# Recognition of a DinB protein by a nanobody

The target was the putative damage-inducible protein DinB from Armatimonas, or possibly one domain of it. The site combined a partly hydrophobic helical surface with neighboring loops, one of them rich in proline.

Target sequence: MNEIQNWLQQLDQTTQEWLSQLDDDATEAELTWQAFPDGHSIGALLVHIAEVEAYWLHHIACGEPYQDLEGEVLHAEIDQFGIKWPTPPPHPLSFYKSLLVTIRERTKTLIGALDNPRHTALRGEREFTLAWLMTHVIVHEAYHGGQAVLLQLQQRNATR

Starting nanobody (VHH, 116 residues): QVQLQESGGGLVQAGGSLRLSCAASGNVSGIVYTGWYRQAPGKEREFVAGITRSIPLYADSVKGRFTISRDNAKNTVYLQMNSLKPEDTAVYYCAASLRGEKYLYWGQGTQVTVSS

Structure prediction before any mutation:
């Protein structure tokens, strides 16, 4: 397994580790719930995870056109400093899983076609290595995946 | 405010094909997402396929067999269902979301029955 394939495997393993902790019977109400106005919701976190993967790995690393998944699903952008988290319409968990899978399949196609693990990409005038891009997306997903799992646990334990 | 009308359901043998239509009226220019969902008796509603402005989405159970498409001139979204299985038997609902709203608008549903 080459270095690029190892990064793609780690990305998949990261997703499986946190996503398997979400109960499959999550309700649409659980997925849109916010503890306070403009706070995090599980649905918004899943859309944000997909958006950031597509931005850095499809758009920046591989030159694909920018996809505004947050605008299309959340109807507003998430402020990256955590000030405002709009919540999506009440989709079932299977919708968000399908979004994540769709983005990941494109990631594997695009990144898997790179033949140089030292590939670099530009964002404006700043240069980023493939190692940085892959690590950044993995860490970002793990962070937000943990937030999603915690939100479900909080809701389910608050009803006891 | 939109209204959605599904059509194209029916009875088909396993291995067969059906094409569902979801015609939209009202504020159609505001639609940013249209999707298909299904519900079998005694089960939770599940996502089948959807289309945003930029990408189509598919549930794993239908990928490769179902295709979603949009005809903007007719304000209609289609679900082409091929290689149908008895497990696909359900009421199929169309849903849409409008820009700036946190609500899905739903159609009344169309029955799909796949016999073995």
């Amino acid at each position: 397994m080459n270095e690029i394939q190892n990064w793609l495997q780690q990305l998949d393993q990261t997703t499986q580790e946190w996503l398997s902790q979400l109960d499959d019977d999550a309700t649409e109400a659980e997925l849109t719930w916010q503890a306070f106005p403009d706070g995090h919701s599980i649905g918004a976190l899943l859309v944000h995870i997909a958006e950031v993967e597509a931005y850095w790995l499809h758009h920046i690393a591989c030159g694909e056109p920018y996809q505004d998944l947050e605008g299309e699903v959340l109807h507003a952008e998430i402020d990256q400093f955590g000030i405002k988290w709009p919540t999506p319409p009440p989709h079932p968990l299977s919708f968000y899983k399908s979004l994540l899978v769709t983005i990941r399949e494109r990631t594997k196609t695009l990144i898997g076609a790179l033949d140089n693990p030292r590939h670099t990409a530009l964002r404006g005038e700043r240069e980023f290595t493939l190692a940085w891009l892959m690590t950044h997306v993995i860490v970002h997903e793990a962070y937000h995946g943990g937030q999603a799992v915690l939100l479900q646990l909080q809701q389910r334990n608050a009803t006891r | 405010q939109v209204q959605l009308q599904e059509s194209g359901g029916g009875l088909v043998q396993a291995g067969g094909s059906l094409r569902l239509s979801c015609a939209a009226s009202g504020n159609v220019s505001g639609i940013v997402y249209t999707g298909w969902y299904r519900q079998a008796p005694g089960k939770e509603r599940e996502f089948v396929a959807g289309i945003t402005r930029s990408i189509p989405l598919y549930a794993d159970s239908v990928k490769g067999r179902f295709t979603i498409s949009r005809d903007n001139a007719k304000n209609t979204v289609y679900l082409q269902m091929n290689s149908l299985k008895p497990e696909d038997t359900a009421v199929y609902y169309c849903a849409a979301s409008l820009r700036g709203e946190k609500y899905l608008y739903w159609g009344q549903g169309t029955q799909v029955t796949v016999s073995s």

All structures and effects on binding were computed rather than measured, and may be mistaken. Numbering is sequential along each chain and follows no antibody scheme.

At the start, the binder's CDR1 loop lay against target His75, His91 and Phe95. CDR2 met target Glu72 and the helix bearing Leu99, while CDR3 reached target His75 and the stretch from Thr87 to His91. Framework residues also made contact. Each round applied changes to the running best.

## CDR2 and the target helices

Round 1 introduced p.Arg53Lys + p.Ile55Leu, a predicted gain that became the running best. Binder Lys53 grazed target Glu72 as arginine had. Binder Leu55 stayed in light contact with target Gln67 and Leu69 but no longer reached Leu99. These marginal contacts did not explain the gain.

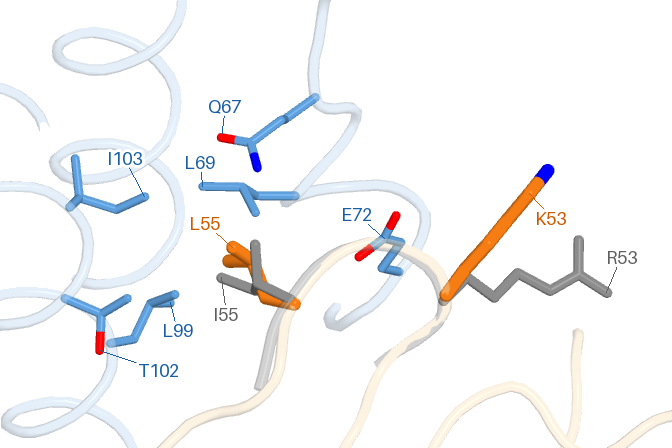
The changes p.Arg53Lys + p.Ile55Leu, with old side chains in gray, new ones in orange, and target residues including Gln67, Leu69 and Glu72 in blue. These views use one predicted model apiece and draw its polar contacts as dashes; only those that persist from model to model count as bonds in the text.

In round 2, p.Thr52His + p.Leu57Arg brought a large predicted loss. Binder Thr52 had hydrogen-bonded to target Glu72, and binder Leu57 had rested on target Phe95, Leu99 and Thr102. The variant could not be placed reliably, so its contacts were unknown. A charge on that hydrophobic patch was a plausible cause, as was the bulkier histidine.

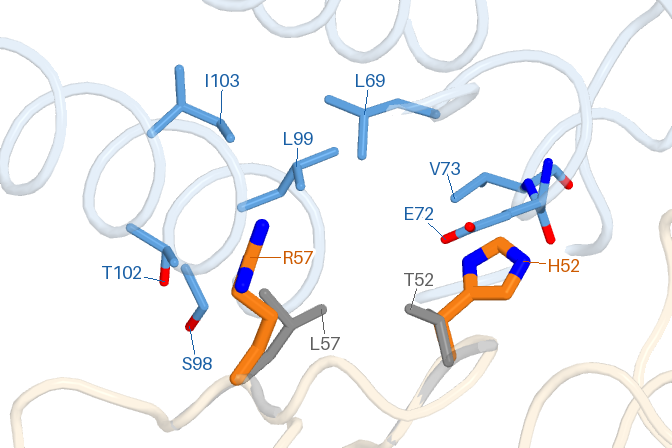
The p.Thr52His + p.Leu57Arg variant laid onto the earlier pose, near target Glu72, Leu99 and Thr102.

## The surface around target His91 and Phe95

Round 3, p.Tyr33Arg + p.Gly100Asn, was computed to be strongly unfavorable. Binder Tyr33 had packed against target His91 and Phe95, whereas binder Gly100 had only brushed target His75. No dependable model of the new complex emerged. Loss of the aromatic ring seemed the likelier cause, although the changes were not separated.

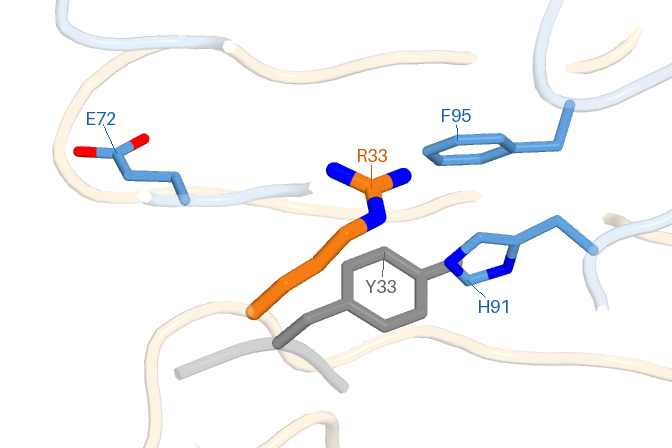
The change p.Tyr33Arg beside target Glu72, His91 and Phe95.

Round 4 tried p.Tyr33Trp alone and gave a predicted loss. Tryptophan met the same target residues as tyrosine, His91 and Phe95, so the contacts offered no clear explanation. The larger ring may have fitted that surface less well.

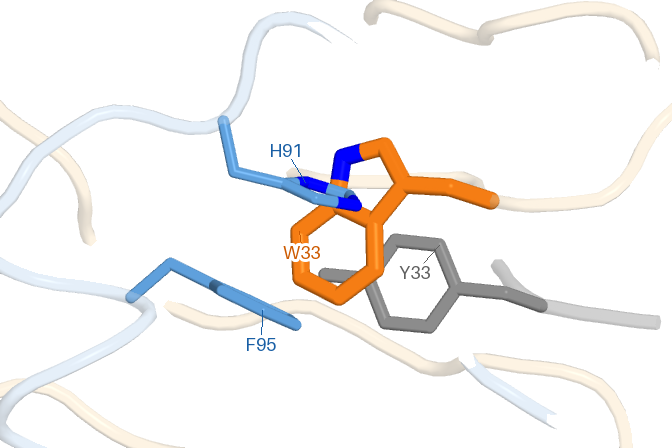
The change p.Tyr33Trp with target His91 and Phe95.

With p.Tyr33Asp + p.Leu104Val, round 5 produced a large predicted loss. Binder Asp33 hydrogen-bonded to target His75 but gave up the packing on His91 and Phe95. Binder Leu104 had spanned target Pro89, Pro90 and His91, while the shorter valine reached only Pro90. Binder Ser97 and Glu101 also lost their hydrogen bonds to target His75. The new polar contact apparently could not make up for all this.

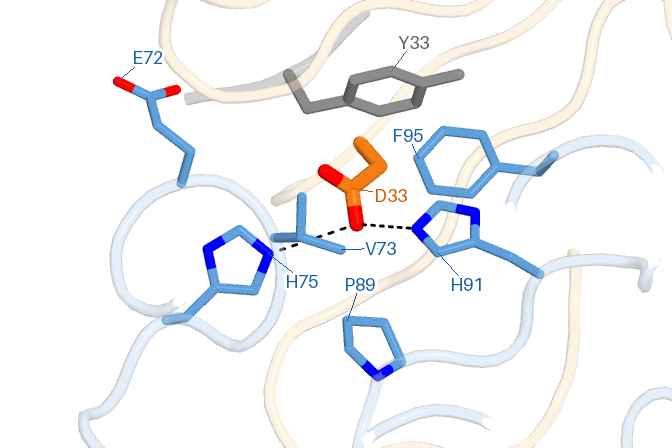
The change p.Tyr33Asp among target His75, Pro89, His91 and Phe95.

Round 6 combined p.Tyr33Phe + p.Leu104Arg and was computed to be highly unfavorable. Binder Phe33 preserved the packing on target His91 and Phe95. Binder Arg104 exchanged leucine's nonpolar contacts for a salt bridge to target Glu28 and a hydrogen bond to the Pro90 backbone. Meanwhile, hydrogen bonds from binder Tyr37, Phe47 and Ser97 to target His91, Ser94 and His75, respectively, disappeared. Arginine may have shifted the interface, though the missing tyrosine hydroxyl could also have mattered.

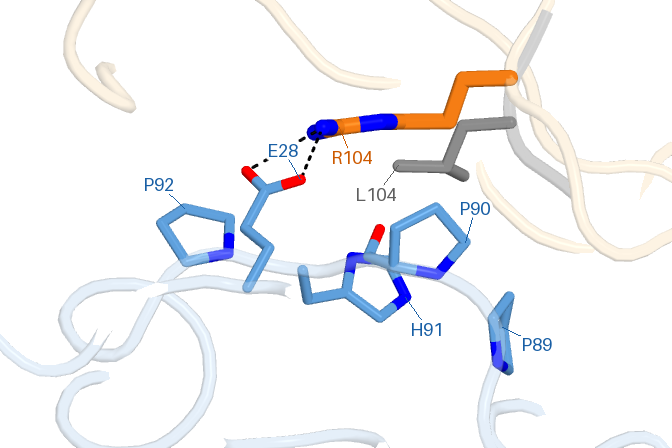
The change p.Leu104Arg with target Glu28 and Pro89 through Pro92.

## The margins near target His75 and Ser98

In round 7, p.Ala59Thr + p.Ser97Gln led to a predicted loss. Binder Thr59, like alanine, skimmed target Ser98. Binder Gln97 retained a hydrogen bond to target His75 and added packing on His75 and Pro89. The contacts left the loss unexplained, and showed that touching more of the target need not help.

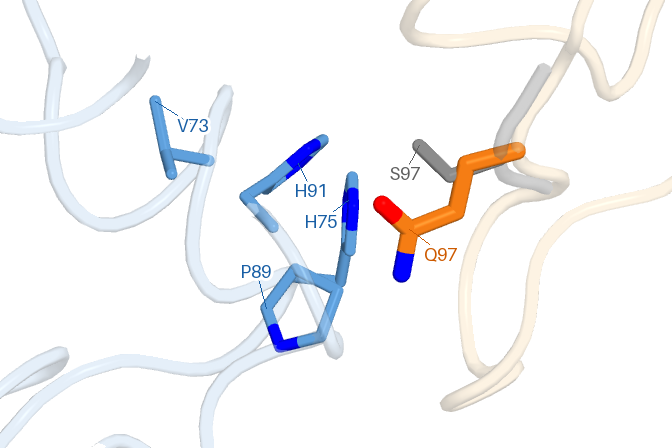
The change p.Ser97Gln near target His75, Pro89 and His91.

Round 8, p.Val32Ile + p.Arg99Lys, was computed to be neutral and was not carried forward. Binder Ile32 added target Glu72 to valine's contact with His75, while binder Lys99 lost arginine's faint touch on target His75. Either both conservative changes were tolerated or their effects canceled.

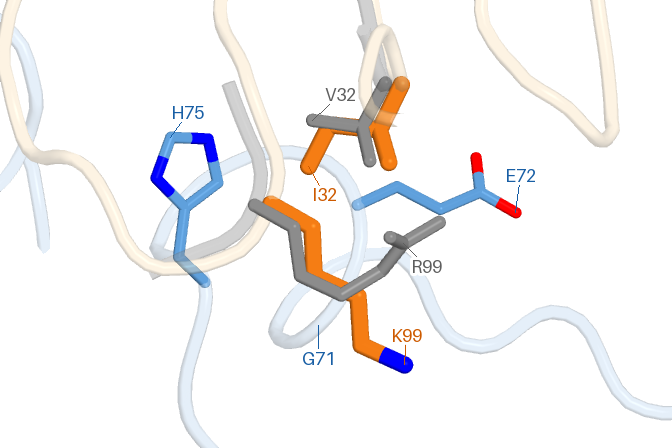
The changes p.Val32Ile + p.Arg99Lys beside target Gly71, Glu72 and His75.

The changes of round 9, p.Ala59Pro + p.Gly100Arg, were computed to be unfavorable. The two positions remained in glancing contact with target Ser98 and His75, respectively, but the backbone hydrogen bond between binder Phe47 and target Ser94 was lost. Adding proline and removing glycine both restrict a backbone, and either might have altered how the binder sat.

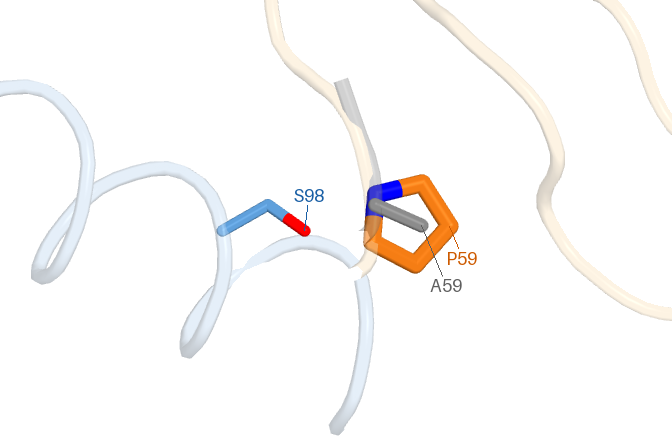
The change p.Ala59Pro next to target Ser98.

Round 10 made the single change p.Tyr58Phe, with no appreciable predicted gain or loss. The backbone hydrogen bond between binder Tyr58 and target Ser98 gave way to a slight touch, suggesting that neither this bond nor the hydroxyl mattered much. The running best kept tyrosine.

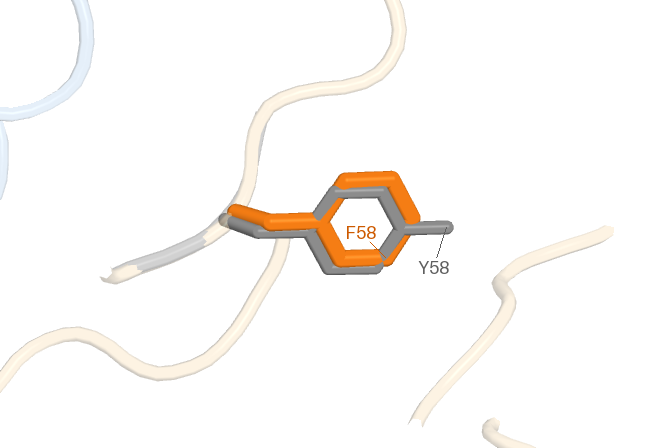
The change p.Tyr58Phe, with no target residue close enough to draw.

For p.Tyr58Arg + p.Tyr103Trp, round 11 returned a predicted loss. Binder Trp103 stayed at the fringe of target Pro89 and Pro90, as tyrosine had. Binder Arg58 lost the backbone hydrogen bond to target Ser98, but phenylalanine had done so without penalty, so the contacts did not account for the result.

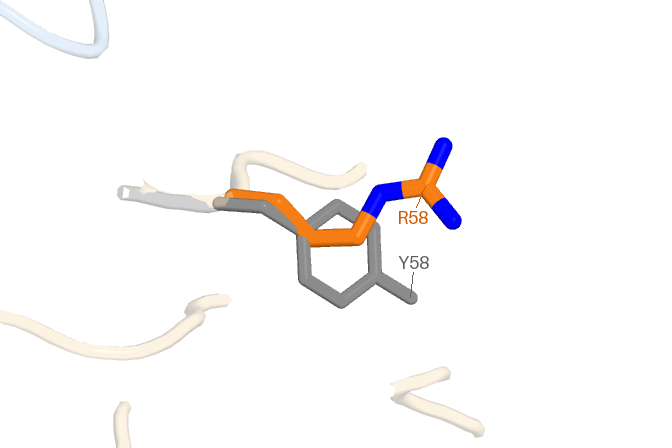
The change p.Tyr58Arg, with no target residue within drawing range.

## The target's Leu69 and Leu99 patch and Thr87 loop

Round 12 tested p.Leu55Phe, which left predicted binding about level and was not kept. Where leucine had grazed target Gln67 and Leu69, the ring packed against Leu69 and Leu99. Binder Glu101, however, lost its backbone hydrogen bond to target His75, perhaps offsetting that packing.

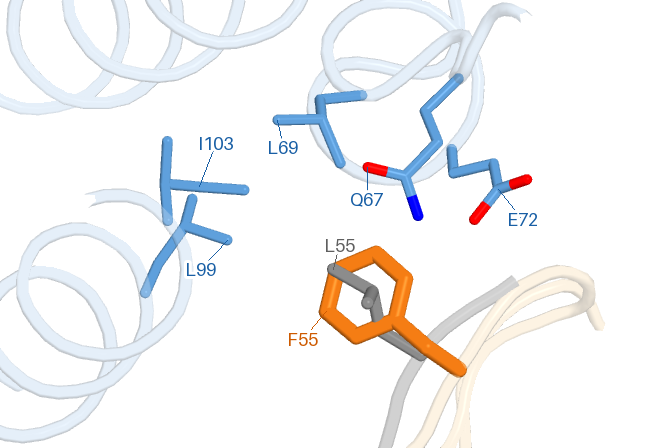
The change p.Leu55Phe among target Gln67, Leu69, Leu99 and Ile103.

In round 13, p.Pro56Leu was computed to be favorable and entered the running best. Like proline, binder Leu56 scarcely reached target Thr102, but neighboring binder Leu55 now settled against target Leu69. The benefit may therefore have been indirect, with release of the proline constraint letting CDR2 sit more closely.

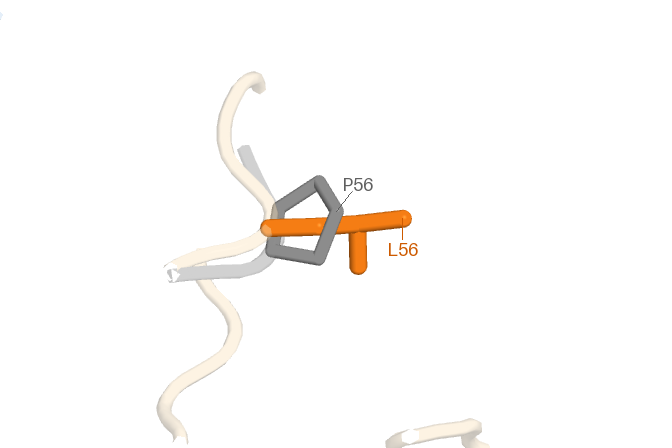
The change p.Pro56Leu, with no target residue near enough to be shown.

Round 14 applied p.Thr52His + p.Leu57Val, and the result was a predicted loss. Binder His52 made no persistent target contact, forfeiting threonine's hydrogen bond and packing with target Glu72. Binder Val57 touched target Ser98 and Leu99 but lost leucine's contacts with Phe95 and Thr102. Either change could have been responsible.

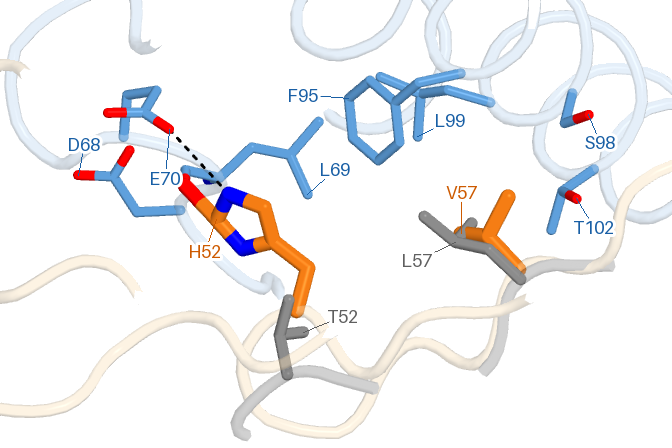
The changes p.Thr52His + p.Leu57Val near target Leu69, Phe95, Ser98 and Leu99.

Round 15 paired p.Leu57Ile + p.Lys102Ser for a predicted gain, and both were kept. Binder Ile57 held on to target Phe95 and Leu99 while exchanging Thr102 for Ser98. Binder Ser102 maintained lysine's packing on target Thr87 and added a hydrogen bond to its backbone. Binder Leu55 also reached target Ile103. A better hydrophobic fit, the new hydrogen bond or both may have contributed.

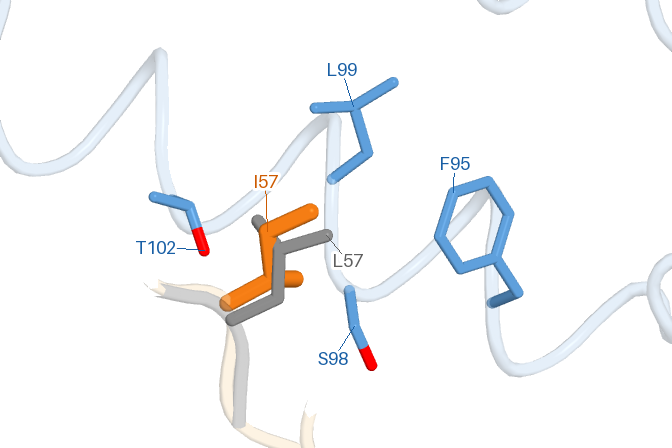
The change p.Leu57Ile with target Phe95, Ser98, Leu99 and Thr102.

## The assembled interface

The best design overall carried p.Arg53Lys + p.Ile55Leu + p.Pro56Leu + p.Leu57Ile + p.Lys102Ser. It showed a large predicted gain over the start, with a confidently modelled interface.

Final sequence: QVQLQESGGGLVQAGGSLRLSCAASGNVSGIVYTGWYRQAPGKEREFVAGITKSLLIYADSVKGRFTISRDNAKNTVYLQMNSLKPEDTAVYYCAASLRGESYLYWGQGTQVTVSS

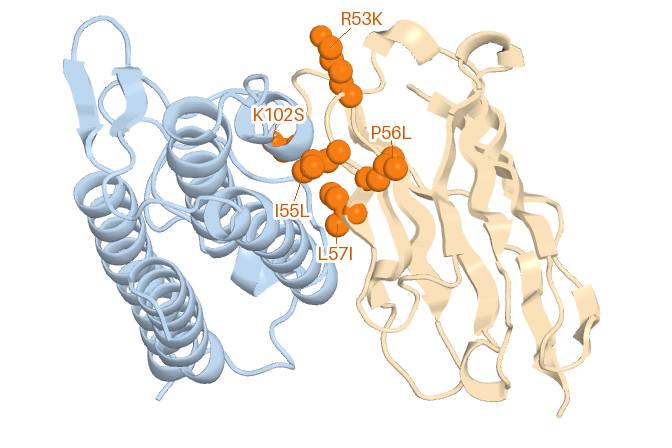
The whole final complex, with the target in pale blue, the binder in pale orange and side chains that differ from the start as orange spheres.

The predictions favored close nonpolar cover of the target's helices and proline-rich loop. Binder Tyr33 lay on target His91 and Phe95, binder Leu104 on target Pro89 through His91, and binder Ile57 on target Phe95, Ser98 and Leu99. Binder Leu55 covered target Leu69 and Ile103, and leucine was preferred to proline at binder position 56.

Small hydroxyl-bearing residues supplied hydrogen bonds in the favored design: binder Thr52 and Ser54 to target Glu72, and binder Ser102 to the target Thr87 backbone. Framework Tyr37, Phe47 and Lys63 engaged target His91, Ser94 and Glu105, respectively, though none was varied.

The predictions disfavored tryptophan at binder position 33. They also went against designs with a charge at binder position 33, 57 or 104, valine at 57 or 104, or histidine at 52, although that evidence came from paired changes. Overall, they favored keeping the tyrosine and the medium-sized aliphatic side chains in place over trading their packing for new polar contacts.